Interviewer: A loop histidine just past the end of a helix stands out at this site, with several antibody side chains gathered around it. It belongs to our target, the archaeal small ribosomal subunit protein uS8.

The target sequence is: MRHDLLNDALVTLRHADQHGQGEVALAPASHLIGEVLRILREHHYVEEFTFVPTGRGGKYDVKLSRRINSCGVIKPRIAVPHRELERYESRFLPAQDFGLLVLSTNRGVITHQQARELKLGGRLIAYVY

The starting antibody Fv is: VH: QVQLVQSGAEVKKPGASVKVSCKASGYIFTKYIMHWVRQAPGQGLEWMGRILTNIGLTKYAPRLQDRVTMTRDTSTSTVYMELSSLRSEDTAVYYCARNLTTASNYWGQGTTVTVSS VL: DVVMTQSPLSLPVTLGQPASISCKSSQSLLESIGLNLVNWFQQRPGQSPRRLIYWASKRASGVPDRFSGSGSGTDFTLKISRVEAEDVGVYYCMQDAQFPLTFGQGTRLEIK

Computed backbone of the complex, before any changes:
């Protein structure tokens, strides 16, 4: 049994998109999965997602358009000051200004570009490109 | 069942400020960006800015940046747009809009702001 | 700022006939992931706008299939295959590739 719901969700999402599936269900839902999905939608990696109550924590129904080259969790969740974000961009992303890192901060779950703008450090939790 | 309900019409004098509210329901408020768009009488649409509802981070149109402030209250699922130093050219209908840039887009009913001397 | 230029600005059309609206951007709107970040909105008289098309060619939920979008790079088109009376209104293109978001001037569609 896996203990990392975000990892399970991102593996499922990546596989569905890469196999040309137009939709995928991610269950169980969690706040963290929902925050990552929001970022993916805002940056056009997924088309849309909808929370569906199921009585057992709910699920997300996600619409896909084959826009994910890769995504995954970052383990361990590395604590990064905002001034060092560029180092981790080059480590996890294939090119400058291509893809994004997702951070968990004391102000919420945000992208590395938003973290730089707000001058916030946080923990790296996921990547997508 | 997504609804965006805006505050009522306002009449203001030049130099005053106006604060328009937009209350969201029927979805998870913090999962969607809120935009503000205005439309002067007989004119087209003008993007004013947007707010990330989860963290309150804003971006404003450069023409308005020195006069506009957007805020949100996650406990009431409400966004606010305040425009200061009003001029007659600010007479318009002001709309809140969810997700101008992604699949699920919804608009408020509009709030008429009239600036007259 | 990216300038979005619509033509025509006024479009009288006979019921049942096709209509076509052009939108040209001052810069390419093609993103690195292969999307053209162009949206089309319809505003019926006295109503709030509604989105018809996103990503240049994807119809929003609930939009009739007589509406279609196409184009790439700098040139985009909204087509209505058979104009109906309910299609009267103003149509706007909008780009979301660059800050600030910018709209075209609008095209007023009227029935002859």
């Amino acid at each position: 049994m896996r203990h990392d719901l975000l990892n399970d969700a991102l593996v499922t999402l990546r596989h569905a998109d890469q196999h040309g599936q137009g939709e995928v269900a991610l269950a169980p839902a969690s706040h963290l999965i929902g925050e990552v999905l929001r970022i993916l939608r805002e940056h056009h990696y997924v088309e849309e997602f909808t929370f569906v109550p199921t009585g057992r924590g709910g699920k997300y129904d996600v619409k896909l358009s084959r826009r994910i080259n890769s995504c995954g969790v970052i383990k361990p969740r590395i604590a990064v000051p905002h001034r060092e974000l560029e180092r981790y961009e080059s480590r996890f992303l294939p090119a400058q200004d291509f893809g994004l890192l997702v951070l968990s901060t004391n102000r919420g779950v945000i992208t590395h570009q938003q973290a730089r703008e707000l001058k916030l450090g946080g923990r790296l939790i996921a990547y997508v490109y | 069942q997504v609804q965006l309900v805006q505050s009522g019409a306002e009449v203001k004098k030049p130099g005053a400020s106006v604060k328009v509210s937009c209350k969201a329901s029927g979805y998870i408020f913090t999962k969607y960006i809120m935009h503000w768009v205005r439309q002067a009488p007989g004119q087209g649409l003008e993007w004013m800015g947007r707010i990330l509802t989860n963290i309150g981070l804003t971006k404003y149109a450069p023409r308005l940046q020195d006069r506009v402030t957007m805020t949100r209250d996650t406990s009431t699922s409400t966004v606010y747009m305040e425009l200061s130093s009003l001029r007659s050219e600010d007479t318009a209908v002001y709309y809140c809009a969810r997700n101008l840039t992604t699949a699920s887009n919804y608009w408020g009913q509009g709030t008429t702001v009239t600036v007259s001397s | 700022d990216v300038v979005m230029t619509q033509s025509p600005l006024s479009l009288p059309v006979t019921l049942g006939q096709p209509a076509s609206i052009s939108c040209k951007s001052s810069q390419s709107l093609l993103e690195s992931i292969g999307l053209n970040l162009v949206n089309w909105f319809q505003q019926r008289p006295g109503q709030s706008p509604r989105r018809l098309i996103y990503w240049a060619s994807k119809r929003a939920s609930g939009v009739p299939d007589r509406f279609s979008g196409s184009g790439s790079g700098t040139d985009f088109t909204l087509k209505i295959s058979r104009v109906e009376a309910e299609d009267v209104g103003v149509y706007y293109c909008m780009q979301d590739a660059q800050f600030p978001l910018t709209f075209g001037q609008g095209t007023r569609l009227e029935i002859k």

How do the two meet?

Designer: That histidine is target H44, and VL surrounds it, while VH lies along the preceding helix and nearby strands. Every structure and binding outcome here is computed rather than measured. Antibody residues carry a VH or VL label, and numbering runs sequentially along each chain. Each trial is compared with the incumbent, the best design so far.

Interviewer: VL L37Y would be predicted to impair recognition of the target. True?

Designer: True, predicted recognition is impaired, so the starting design stays. This CDR-L1 leucine rests against target H44. With tyrosine, the complex cannot be modelled reliably, so crowding by the larger ring is only a guess.

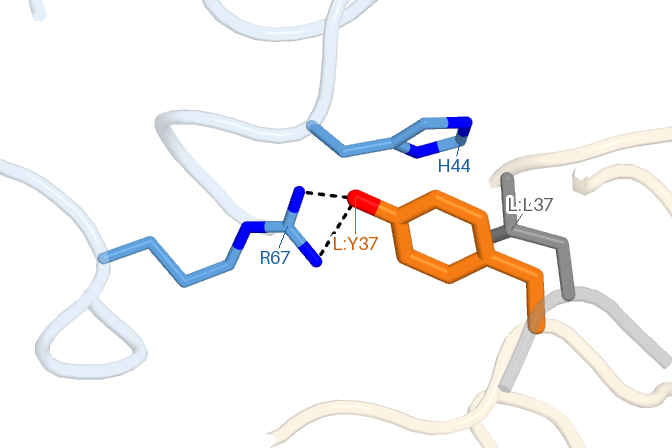
VL L37Y is shown with target H44 and R67, with the old side chain gray, the new one orange and target residues blue. Only one of the repeated predictions is pictured each time, with dashes for its possible hydrogen bonds; the discussion ignores those that don't recur across predictions.

Interviewer: Does VH Y32L raise, lower or preserve predicted binding?

Designer: It lowers predicted binding and is dropped. The CDR-H1 tyrosine lies against target R41 and hydrogen bonds to it. Leucine has neither ring nor hydroxyl, which may matter, but its own contacts are too uncertain to read.

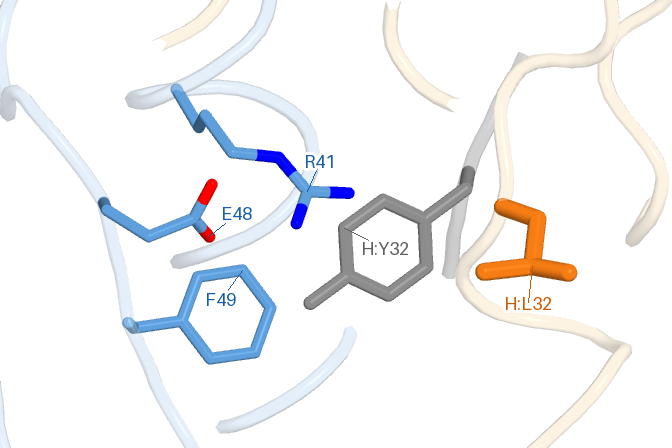
VH Y32L is shown with target R41, E48 and F49.

Interviewer: Does VH I33V leave modelled binding unchanged?

Designer: No, modelled binding goes down, and isoleucine stays. In CDR-H1 it touches target E42. Valine is a carbon shorter, but no dependable arrangement emerges to show whether that is the cause.

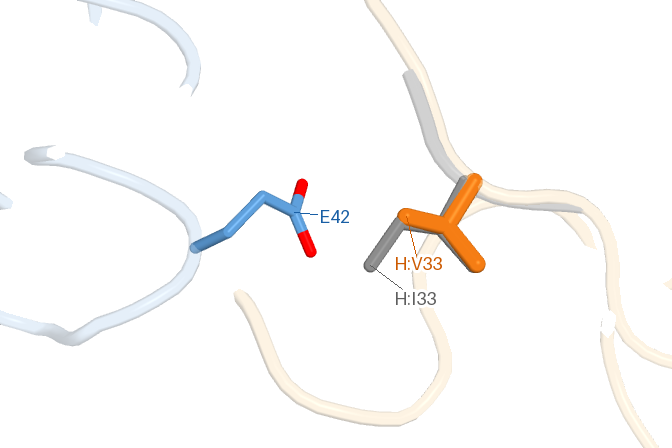
VH I33V appears beside target E42.

Interviewer: Would VH Y32A be expected to hurt how the antibody sticks?

Designer: Yes, it's predicted to hurt, so tyrosine remains. Alanine removes the ring that meets target R41, and the antibody's placement becomes uncertain. Taken with the leucine result, this suggests that an aliphatic side chain, large or small, is a poor substitute.

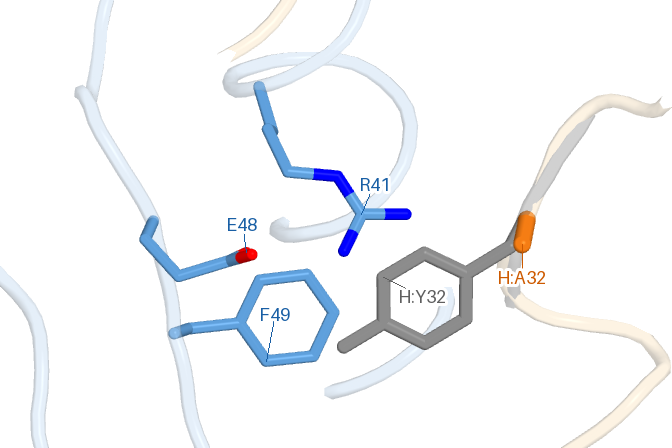
VH Y32A appears with target R41, E48 and F49.

Interviewer: In which direction does VH N54D push predicted binding?

Designer: Downward in the prediction, so the incumbent holds. This CDR-H2 asparagine only grazes target E35, R38 and V109. Aspartate might be repelled by that glutamate, though there is no trustworthy structure to confirm it.

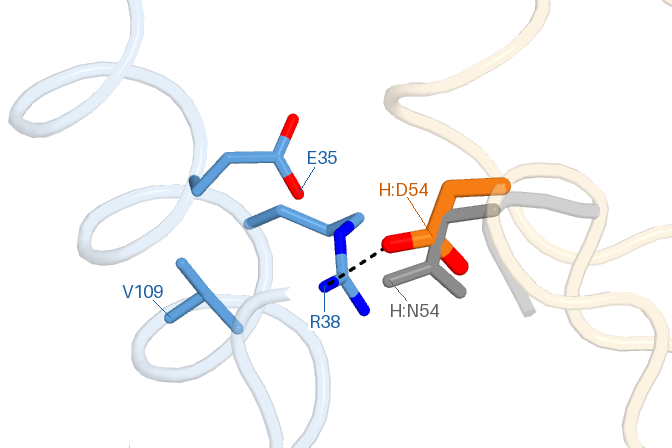
VH N54D is drawn with target E35, R38 and V109.

Interviewer: VL I33K would be predicted to impair recognition. True?

Designer: Not true; predicted recognition improves greatly, and this becomes the incumbent. The CDR-L1 isoleucine sits against target H44 and Y45, with its backbone hydrogen bonded to target R67. Lysine keeps all that, also lies along the arginine, and adds a hydrogen bond to the backbone of target H43. Its long carbon chain probably stands in for isoleucine, while its amine suits the end of a helix, where backbone carbonyls are often free.

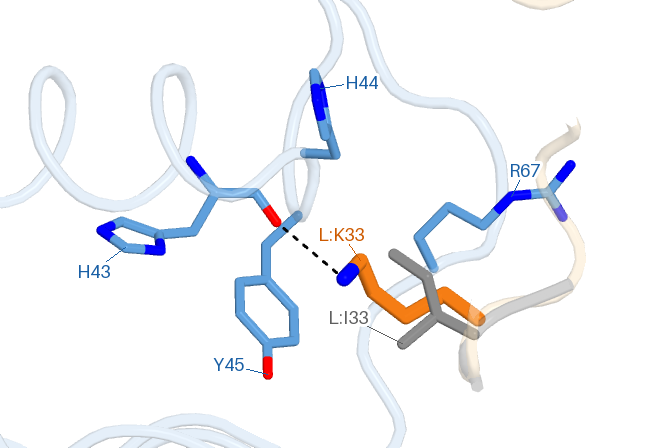
VL I33K is shown with target H43, H44, Y45 and R67.

Interviewer: On this new incumbent, does VL L37Y raise, lower or preserve predicted binding?

Designer: It lowers predicted binding sharply, so leucine stays. Tyrosine still touches target H44, but VL L35 loses its contact with that histidine, and VL K33 loses its bond to the target H43 backbone. The extra bulk appears to unsettle its CDR-L1 neighbors.

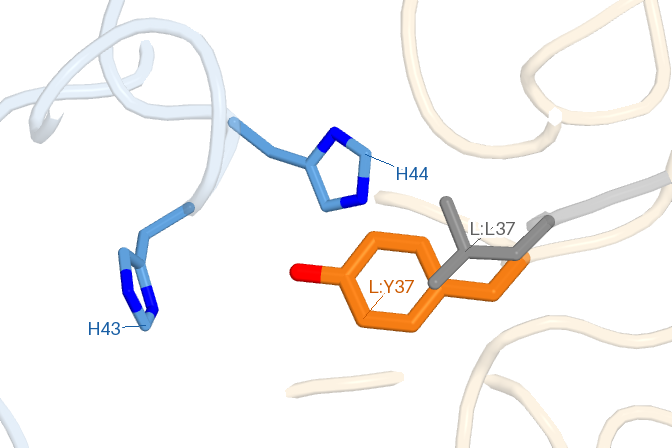
VL L37Y is drawn with target H43 and H44.

Interviewer: Does VH I33D leave modelled binding unchanged?

Designer: Yes, essentially unchanged in the model, and the edit isn't kept. Isoleucine's contact with target E42 gives way to a close pairing of negative charges. Meanwhile, VH K31 trades packing against target R38 for target E35 and F49, and VH Y32 gains a hydrogen bond to the target F49 backbone. Those shifts may offset the repulsion.

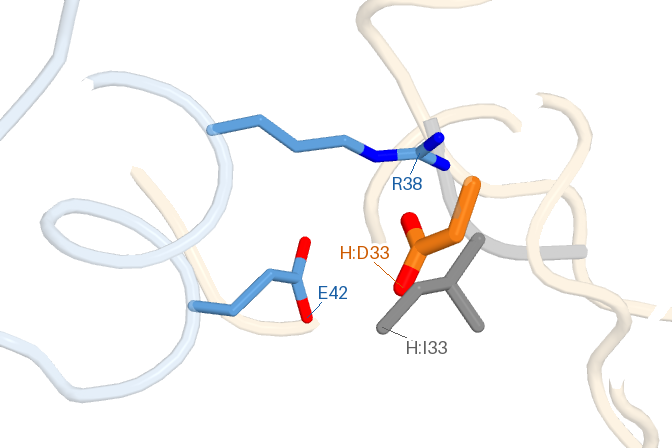
VH I33D appears with target R38 and E42.

Interviewer: Would VL K33W be expected to hurt how the antibody sticks?

Designer: Yes, it's predicted to hurt badly, so lysine stays. Tryptophan leans on target R67, N69 and F98, giving up the contacts with target H44 and Y45 and the hydrogen bonds to target H43 and R67. The broad ring seems unable to settle where the slender lysine fits.

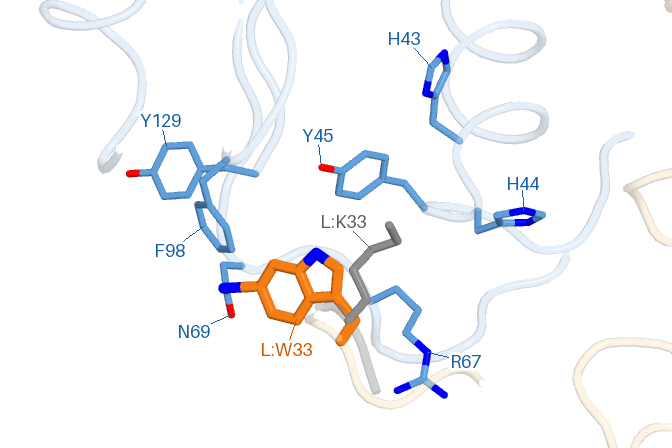
VL K33W is shown with target H43, H44, Y45, R67, N69 and F98.

Interviewer: In which direction does VH K31Y push predicted binding?

Designer: Strongly upward in the prediction, and it joins VL I33K in the incumbent. The CDR-H1 lysine forms a salt bridge with target E35 and touches target G34 and R38. Tyrosine gives up the bridge and the arginine contact, but keeps the glycine contact and its own backbone's bond to target R41. It also nestles against target F49 and Y60, hydrogen bonding to the latter.

Elsewhere, VH I28 meets target F51, VH N54 hydrogen bonds to target E35, and VH Y32 switches its hydrogen bond from target R41 to the target F49 backbone. VL S32 loses touch with target F98. I infer that filling this aromatic patch, with the accompanying adjustments, outweighs the salt bridge.

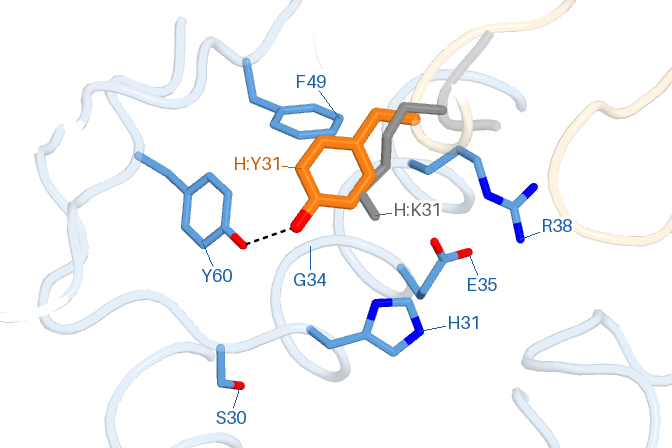
VH K31Y is drawn with target G34, E35, R38, F49 and Y60.

Interviewer: VL L35T would be predicted to impair recognition. True?

Designer: Not true; predicted recognition stays steady, and the incumbent stands. This CDR-L1 leucine contacts target H44 and R67, whereas threonine hydrogen bonds to the arginine. Packing seems to be exchanged for a polar contact of similar worth.

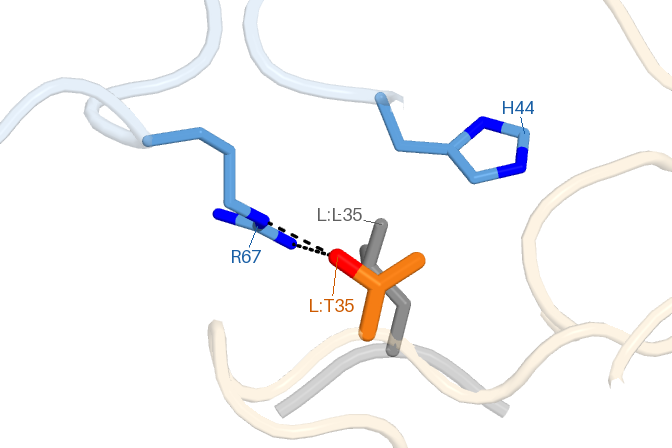
VL L35T appears with target H44 and R67.

Interviewer: Tell me whether VH L52Y raises, lowers or preserves predicted binding.

Designer: It preserves predicted binding and isn't adopted. The CDR-H2 leucine just brushes target E42 and Q114. Tyrosine makes fuller contact with the glutamate, but covering more of a charged side chain apparently adds little.

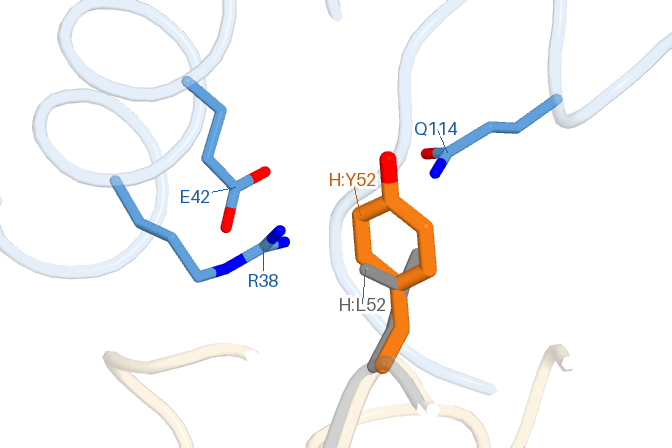
VH L52Y is shown with target R38, E42 and Q114.

Interviewer: Does VH S104T leave modelled binding unchanged?

Designer: Yes, the model puts it about level, so serine stays. This CDR-H3 position bonds to target E48 through its backbone. Threonine retains that and adds a side-chain hydrogen bond and packing there, while VH T30 gains a bond to target E35. The contacts don't explain why no benefit follows.

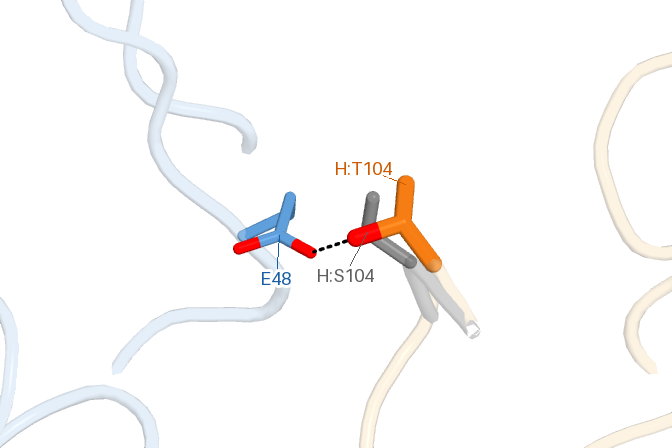
VH S104T appears beside target E48.

Interviewer: Would VL K33V be expected to hurt how the antibody sticks?

Designer: Yes, it's predicted to hurt, and it is set aside. Valine keeps only its backbone's bond to target R67. It has no amine for the target H43 backbone and is probably too short to lie against target H44 and Y45.

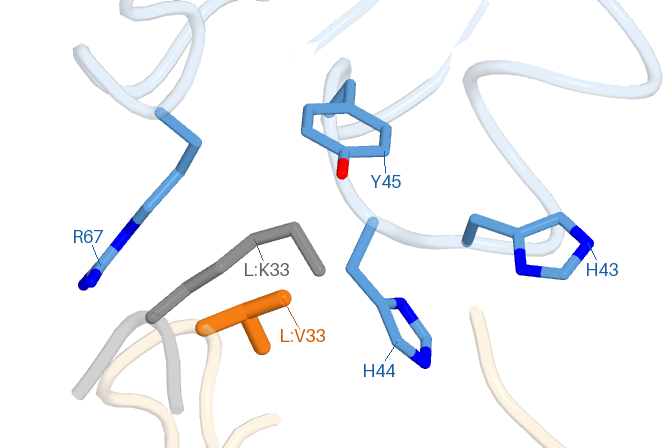
VL K33V is drawn with target H43, H44, Y45 and R67.

Interviewer: In which direction does VH T102R push predicted binding?

Designer: Nowhere much; the prediction stays put, as does the incumbent. The CDR-H3 threonine rests on target R41, while arginine hydrogen bonds to that residue's backbone instead. VH Y32 loses its bond to the target F49 backbone, so gain and loss may cancel.

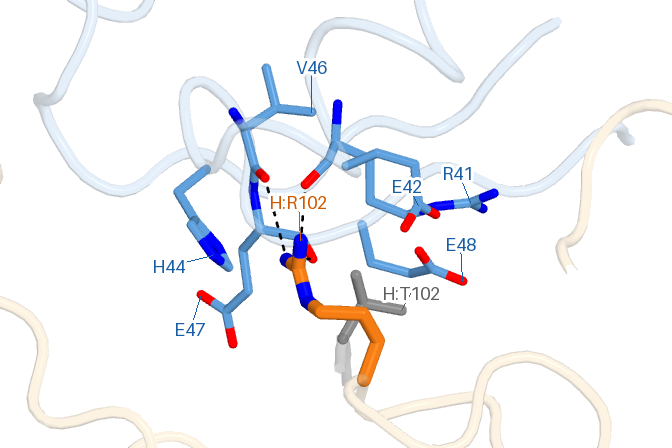
VH T102R is shown with target R41, E42, H44, V46, E47 and E48.

Interviewer: VL K33N would be predicted to impair recognition. True?

Designer: True, predicted recognition is impaired, and lysine is retained. Asparagine keeps the packing and backbone bond with target R67 but loses target H43, H44 and Y45. A new bond from VH T30 to target E35 evidently doesn't compensate. Polarity without reach seems insufficient.

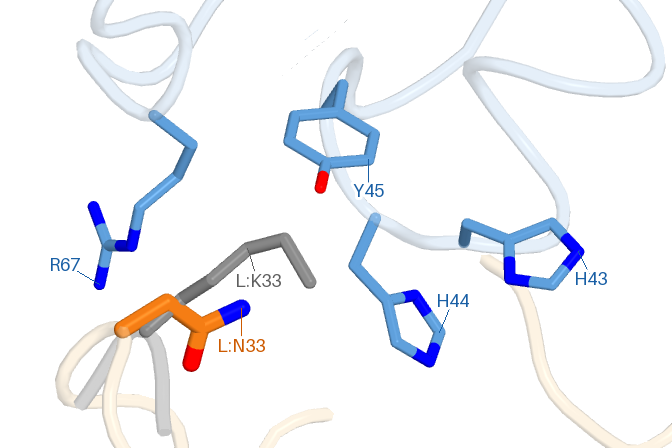
VL K33N appears with target H43, H44, Y45 and R67.

Interviewer: Which design comes out best overall?

Designer: The one carrying VL I33K+VH K31Y. It is predicted to bind far better than the start, and its interface is modelled with confidence.

Its sequence is: VH: QVQLVQSGAEVKKPGASVKVSCKASGYIFTYYIMHWVRQAPGQGLEWMGRILTNIGLTKYAPRLQDRVTMTRDTSTSTVYMELSSLRSEDTAVYYCARNLTTASNYWGQGTTVTVSS VL: DVVMTQSPLSLPVTLGQPASISCKSSQSLLESKGLNLVNWFQQRPGQSPRRLIYWASKRASGVPDRFSGSGSGTDFTLKISRVEAEDVGVYYCMQDAQFPLTFGQGTRLEIK

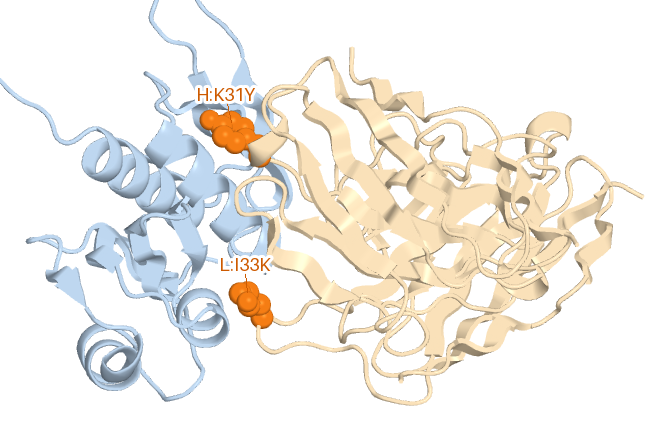
The whole final complex shows the target in pale blue and the antibody in pale orange, with the VL I33K and VH K31Y side chains as orange spheres.

Interviewer: So what does this target want from a binder?

Designer: The predictions favor a long, flexible, amine-tipped side chain at VL 33, lying along target H44, Y45 and R67 and reaching the target H43 backbone. They also favor tyrosine at VH 31, against target G34, F49 and Y60, with another tyrosine at VH 32 beside target R41. Compact VL L37 and aromatic VL W55 flank target H44, and VL Y54 and VL K58 engage target E47, though of these only the leucine is tested.

The substitutions tried at VL 35 and VH 52, 102 and 104 are tolerated without predicted gain, so an added contact alone promises little. The predictions argue against short or bulky replacements for VL K33, tyrosine at VL 37 and, with less structural support, removing the ring at VH 32, valine at VH 33 or aspartate at VH 54.